An arginine, one of an adjacent pair on a helix, stood out at the site considered here, a surface of a ketosteroid isomerase-like protein from Actinomycetes that was rich in both basic and acidic side chains. The binder was a helical minibinder of 89 residues. All structures and binding outcomes below were predicted by computation, and none was measured in an assay.

Target sequence: MLAFADKFFAVVSAGDIETLKTLYHDDVAVWHNYEEHEQNKEENLETLGSIPRRYDSFDYADARCVAIAGGFLRQHVIHASRNGKKAVIPAILRVYVDEGKVRRIEEYFDRGQLTAALT

Starting design: SKDEEAEKNPAVKAAKAKSLKKKAIVHKLFAAIDKAIKTTKKLRKKDGKNEDKYNAMINKLVPLDEALLKYLFKQPRKYLAVKAAVMAQ

Computed backbone of the complex, before any changes:
Amino acid sequence: MLAFADKFFAVVSAGDIETLKTLYHDDVAVWHNYEEHEQNKEENLETLGSIPRRYDSFDYADARCVAIAGGFLRQHVIHASRNGKKAVIPAILRVYVDEGKVRRIEEYFDRGQLTAALT
Amino acid sequence: SKDEEAEKNPAVKAAKAKSLKKKAIVHKLFAAIDKAIKTTKKLRKKDGKNEDKYNAMINKLVPLDEALLKYLFKQPRKYLAVKAAVMAQ
């Protein structure tokens, strides 16, 4: 489980959308604490694929991961930059994994803090 | 049997085709904005003397990218929630 978690976020960080497609179930759902809408597979791939366009750099740091029944919990710090400004934003995720693929992601971070740091 | 023929209904097929066409148009606009941001970042890297110009262009393009992502995201959620409530008996 923990090796899968490391691979998954390495793939996301690299912007490797083609490998990421293979790591998701077709009916994957992605939820964020700052919006009501849950993203389906296509919507989330568009969101993650947009990261290299929206930021000058985007990295995960200080990852702490715990395997749980049906997946894992991960804490990390998002380091993002744009136009000479930097954001350092703690995040926590619960990821549901079955049959070796991601079924659901629940991600919590302060979107207001991120937006304020980069404007 | 009626449920099996619902997907073969000409009106349902026409509505699905219209929705797919609208989604395809949104993805073309999305791709155009993404290309513009990517091109501007390449020019900024090559032409550092004009960095402020390119940063200003990116600052205008990023909100459009975010608006298109929000547009793409808003369509299915209310329908699924209503359908689930009806099916719960």

Each trial was made on the running best, initially the starting design, which could not be placed reliably on the target.

## Trial 1: D34->W

Binder D34, in helix 2, had no assignable contacts. In the D34->W variant, predicted recognition of the target was about the same. Exchanging a small acid for a large aromatic side chain left the placement uncertain, and the edit was dropped.

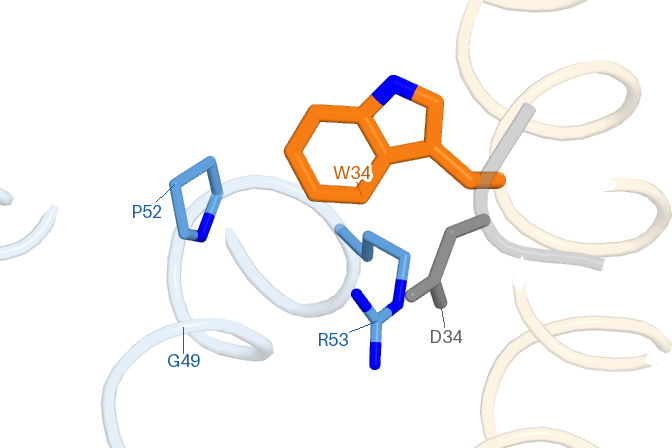
D34->W near target G49, P52 and R53, with the old side chain gray, the new one orange and target residues blue. Throughout, dashed lines are the polar contacts of just the one model drawn; the description keeps to bonds found in a majority of the models.

## Trial 2: K23->Y + E66->Y

Neither K23 (binder helix 2) nor E66 (binder helix 3) had known partners. With K23->Y + E66->Y, the binder was predicted to bind less tightly. No dependable pose emerged to explain this, and neither tyrosine was kept.

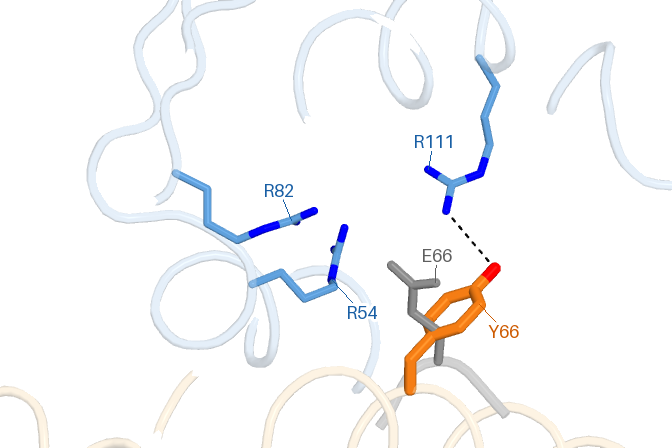
E66->Y with target R54, R82 and R111.

## Trial 3: D34->E + V62->A

This trial lengthened binder D34 and shortened V62 in helix 3, both without defined contacts. The variant was expected to bind less tightly than the running best and was discarded. Its placement remained unresolved, as did the cause.

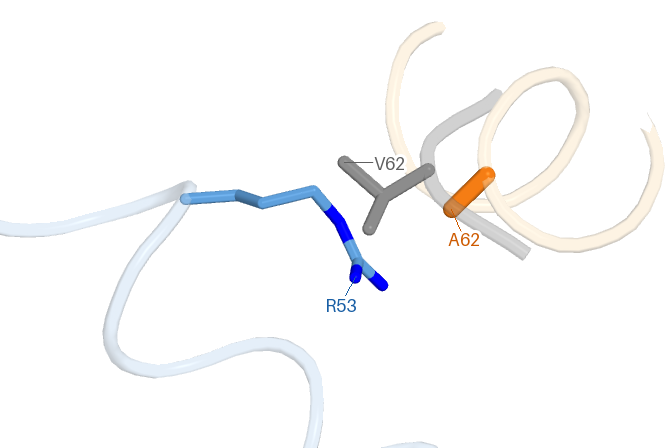
V62->A with target R53, the earlier binder superposed on the variant's pose.

## Trial 4: L69->W

Binder L69, in helix 3, likewise had no established partner. In the L69->W variant, computed recognition of the target was poorer, so leucine stayed. The indole may have been hard to accommodate, although no trustworthy pose was available to confirm this.

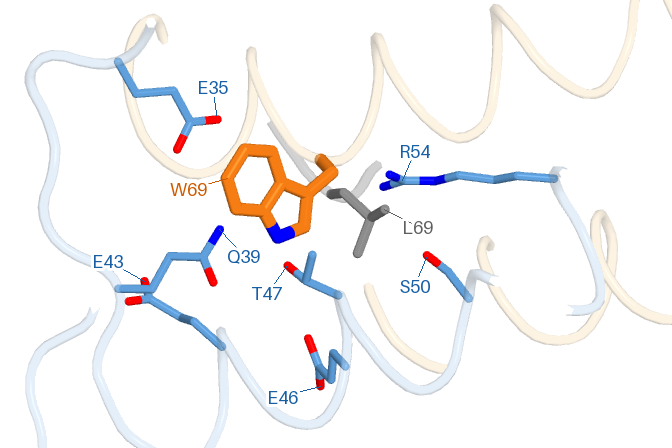
L69->W among target E43, E46, T47, S50 and R54.

## Trial 5: L72->A

The edit trimmed binder L72, a helix 3 residue of unknown contacts. Taken alone, L72->A was predicted to give far tighter binding than the running best, and it was carried forward. The binder now adopted a defined pose, yet A72 made no lasting contact with the target. The smaller side chain may have eased docking in this background, but its contacts did not explain the gain.

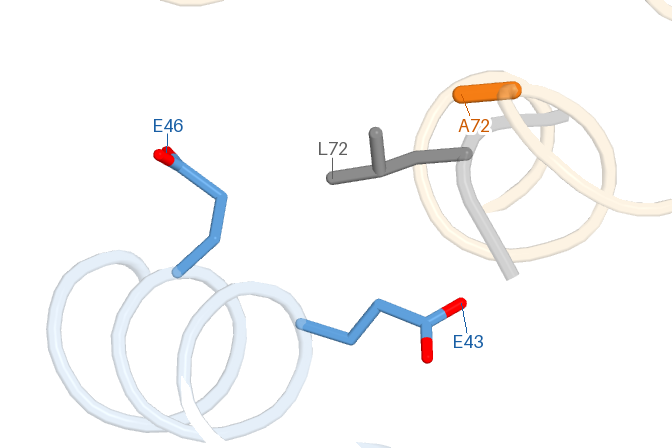
L72->A beside target E43 and E46.

## Trial 6: P76->L

Binder P76, one turn further along helix 3, had no consistent contact with the target. In the P76->L variant, predicted recognition was far better, and this became the running best.

L76 rested against target E42 and E43. Elsewhere, binder H27 gained a hydrogen bond to target E46, binder I58 met target N83, and binder F30 shifted from target E46 to R53. Target R53 lost its salt bridge to binder D34 and its packing with binder I37. Leucine probably covered the aliphatic parts of the glutamates, and removing proline may also have regularized the helix.

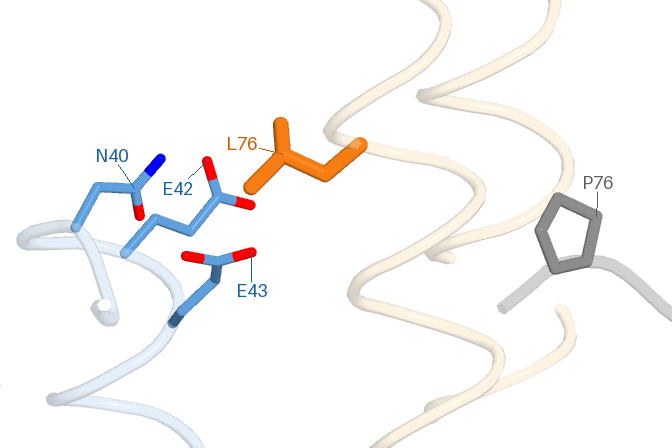
P76->L with target N40, E42 and E43, the earlier binder superposed on the variant's pose.

## Trial 7: N59->D + V62->A

In binder helix 3, N59 hydrogen-bonded to target R82 and N83, and V62 lay against target R54 and R82. With N59->D + V62->A, the binder was modelled as binding far less tightly, and the pair was rejected. The pose became unreliable. Loss of the amide donor, of the valine's packing or of both could have been responsible.

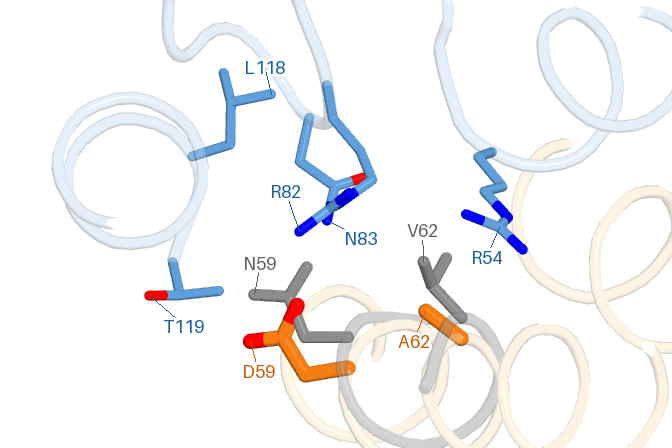
N59->D + V62->A with target R54, R82 and N83, the variant superposed on the earlier pose.

## Trial 8: D34->E + L76->Y

Binder D34 touched target R53, while binder L76 covered target E42 and E43. The variant was expected to bind less tightly than the running best and was not kept. E34 still met target R53, but Y76 only grazed target N40, E42 and E43. This suggested that the ring fitted less well than leucine, although neither edit was tested separately.

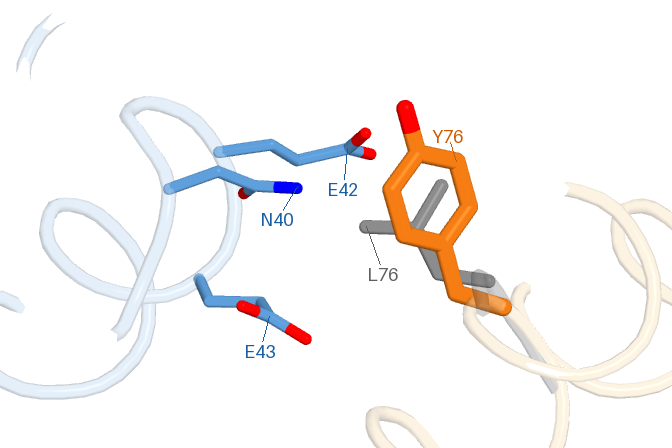
L76->Y beside target N40, E42 and E43.

## Trial 9: F30->W + F73->L

Binder F30 (helix 2) leaned on target R53, and binder F73 (helix 3) on target E43. In the F30->W + F73->L variant, computed recognition was far poorer, and both phenylalanines were retained. The variant could not be positioned with confidence. Enlarging one ring or removing the other may have spoiled the fit against these long side chains.

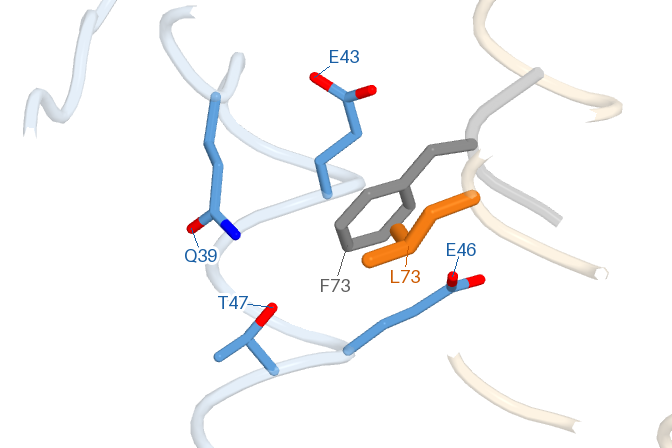
F73->L with target Q39, E43, E46 and T47.

## Trial 10: A88->Q

A88, near the binder's C terminus, had no persistent target contact. With A88->Q, the binder was predicted to bind about as tightly, and the running best stood. Q88 also stayed out of the interface, which probably explained the tolerance. Elsewhere, binder F73 gained contact with target E46, and binder D34 lost its packing against target R53.

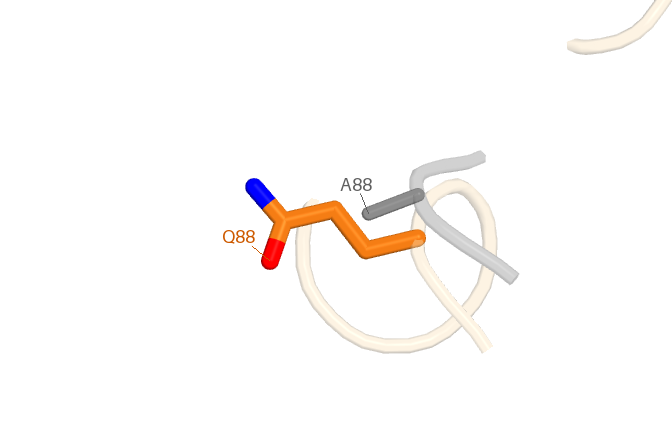
A88->Q, with no target residue near enough to draw.

## Trial 11: N59->Y + R77->G

Binder N59 hydrogen-bonded to target R82 and N83. Further along helix 3, binder R77 bonded to the backbone of target E38 and formed a salt bridge with target E43. The variant was computed to bind far less tightly than the running best and was discarded. No credible pose remained, perhaps because polar anchors at both ends of the interface had been replaced at once.

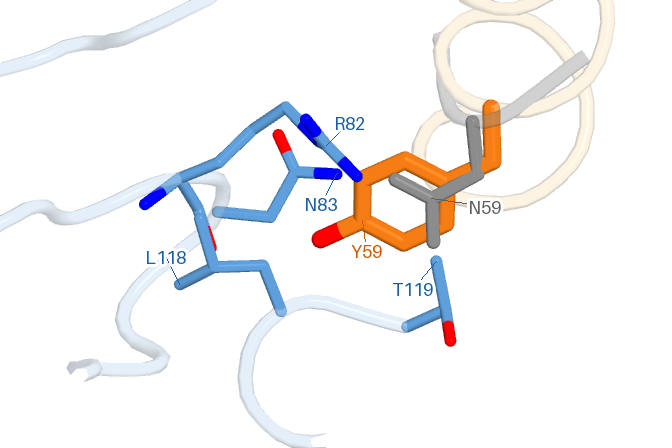
N59->Y with target R82, N83, L118 and T119, the variant superposed on the earlier pose.

## Trial 12: R44->V + R77->K

Binder R44, in helix 2, hydrogen-bonded to target N83, while binder R77 held target E38 and E43. In the R44->V + R77->K variant, predicted recognition was far poorer, so both arginines stayed. The binder docked differently, with V44 lacking a stable partner and K77 against target I92 and Y108. Lysine preserved the charge but not the guanidinium's hydrogen-bonding geometry, which may have mattered, though the loss of R44 was an equally possible cause.

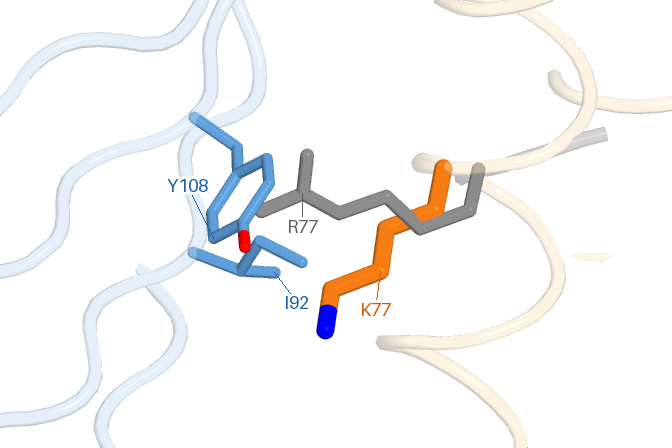
R77->K with target I92 and Y108, the earlier binder superposed on the variant's pose.

## Trial 13: L69->K

Binder L69 lay against target E46. With L69->K, the binder was expected to bind far less tightly, and the edit was rejected. Rather than pairing with that glutamate, K69 sat near the positive charge of target R54. Binder E66 gained a salt bridge to R54, while target E46 gained contact with binder F30 but lost its hydrogen bond to binder H27. Repulsion and the loss of leucine's packing probably outweighed the new contacts.

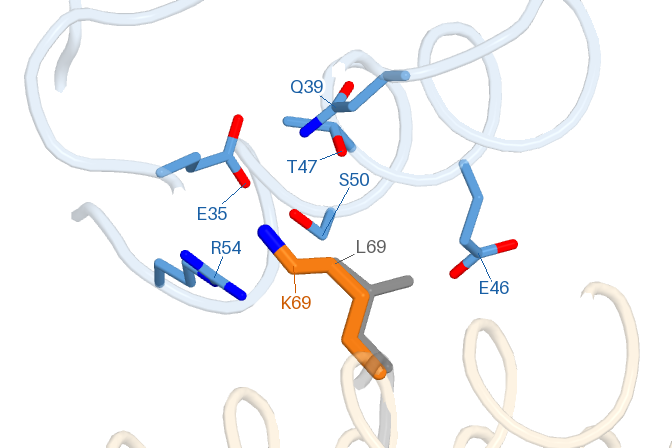
L69->K among target E46, T47, S50 and R54.

## Trial 14: V62->A

Binder V62 sat against target R54 and R82. Taken alone, V62->A was predicted to give far weaker binding than the running best, and valine was kept. A62 made no sustained contact, and the pose changed. The branched side chain seemed to support the arginines in a way that a methyl group could not. This edit might therefore have sufficed for the decline in trial 7, leaving the effect of N59->D unknown.

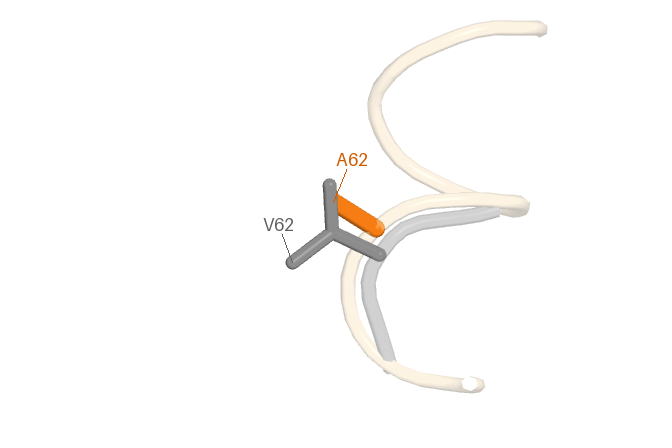
V62->A, the earlier binder superposed on the variant's pose, with no target residue near enough to draw.

## Trial 15: E66->R

Binder E66 lay along target R54 and formed a salt bridge with target R111. In the E66->R variant, modelled recognition was far poorer, and the edit was dropped. The binder no longer had a well-defined placement. Reversing the charge presumably turned attraction to these arginines into repulsion.

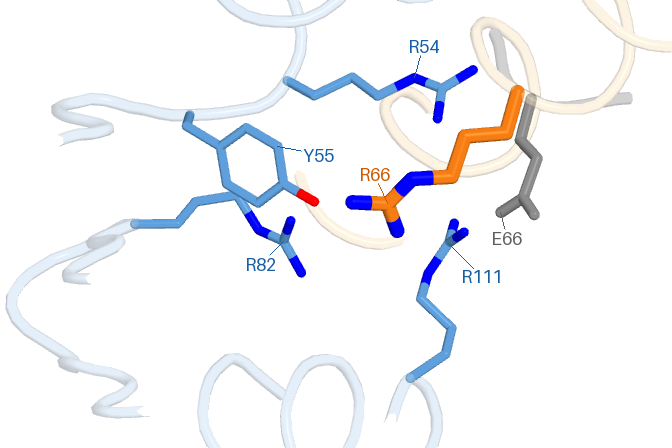
E66->R with target R54, Y55, R82 and R111, the variant superposed on the earlier pose.

## Trial 16: S19->Y + A72->L

Neither binder S19 (helix 2) nor binder A72 (helix 3) consistently touched the target. With S19->Y + A72->L, the binder was predicted to bind more tightly, and both edits were adopted.

Y19 lay against target E42 and hydrogen-bonded to it, and L72 met target E46. Binder F73 also reached E46, and binder E66 gained a salt bridge to target R54. Fuller coverage of the glutamates probably helped, but neither edit could be credited individually. The return of the leucine removed in trial 5 suggested that its value depended on its surroundings, which now included L76 and Y19.

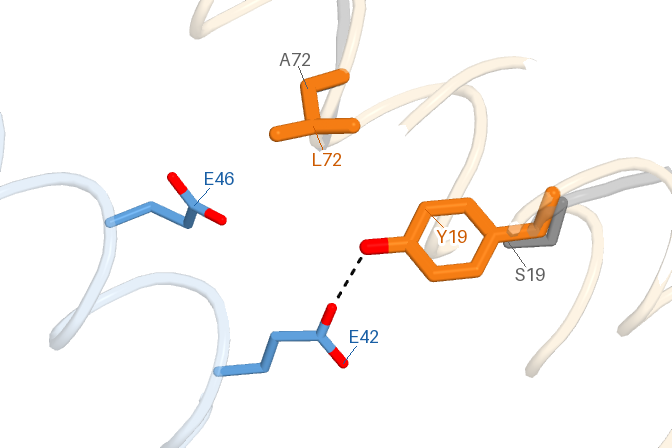
S19->Y + A72->L with target E42 and E46.

## Final design and target preferences

The trial 16 variant was the best overall. It differed from the start only by S19->Y + P76->L, yet was predicted to bind far better, with a confidently modelled interface.

Final sequence: SKDEEAEKNPAVKAAKAKYLKKKAIVHKLFAAIDKAIKTTKKLRKKDGKNEDKYNAMINKLVPLDEALLKYLFKQLRKYLAVKAAVMAQ

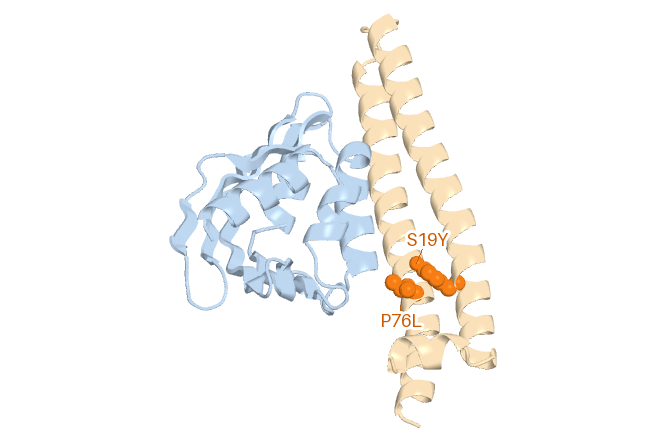
The whole final complex, with the target pale blue, the binder pale orange and side chains differing from the start as orange spheres.

The predictions favored a binder whose helices 2 and 3 spanned three neighboring regions of the target. Over acidic target E42, E43 and E46, they favored nonpolar cover from binder L69, F73, L76 and, in the final background, L72. Around this lay hydrogen-bonding or basic side chains, namely binder Y19, H27, K23 and R77.

At target R53, R54, R82 and R111, they favored acids at binder D65 and E66, together with packing from the binder's branched V62, aromatic F30 and D34. Toward target N83, binder R44, N55 and N59 supplied hydrogen bonds and I58 added packing, while binder K41 paired with target D56. Single edits supported the roles of V62, E66, L69 and L76, whereas the others rested mainly on modelled contacts or paired edits.

On the binder, the predictions disfavored positive charge at 66 or 69, alanine at 62 and proline at 76, as well as the paired edits that replaced the phenylalanines or the polar anchors. They favored nonpolar packing along the target's long charged side chains, with complementary charges and hydrogen bonds at their tips.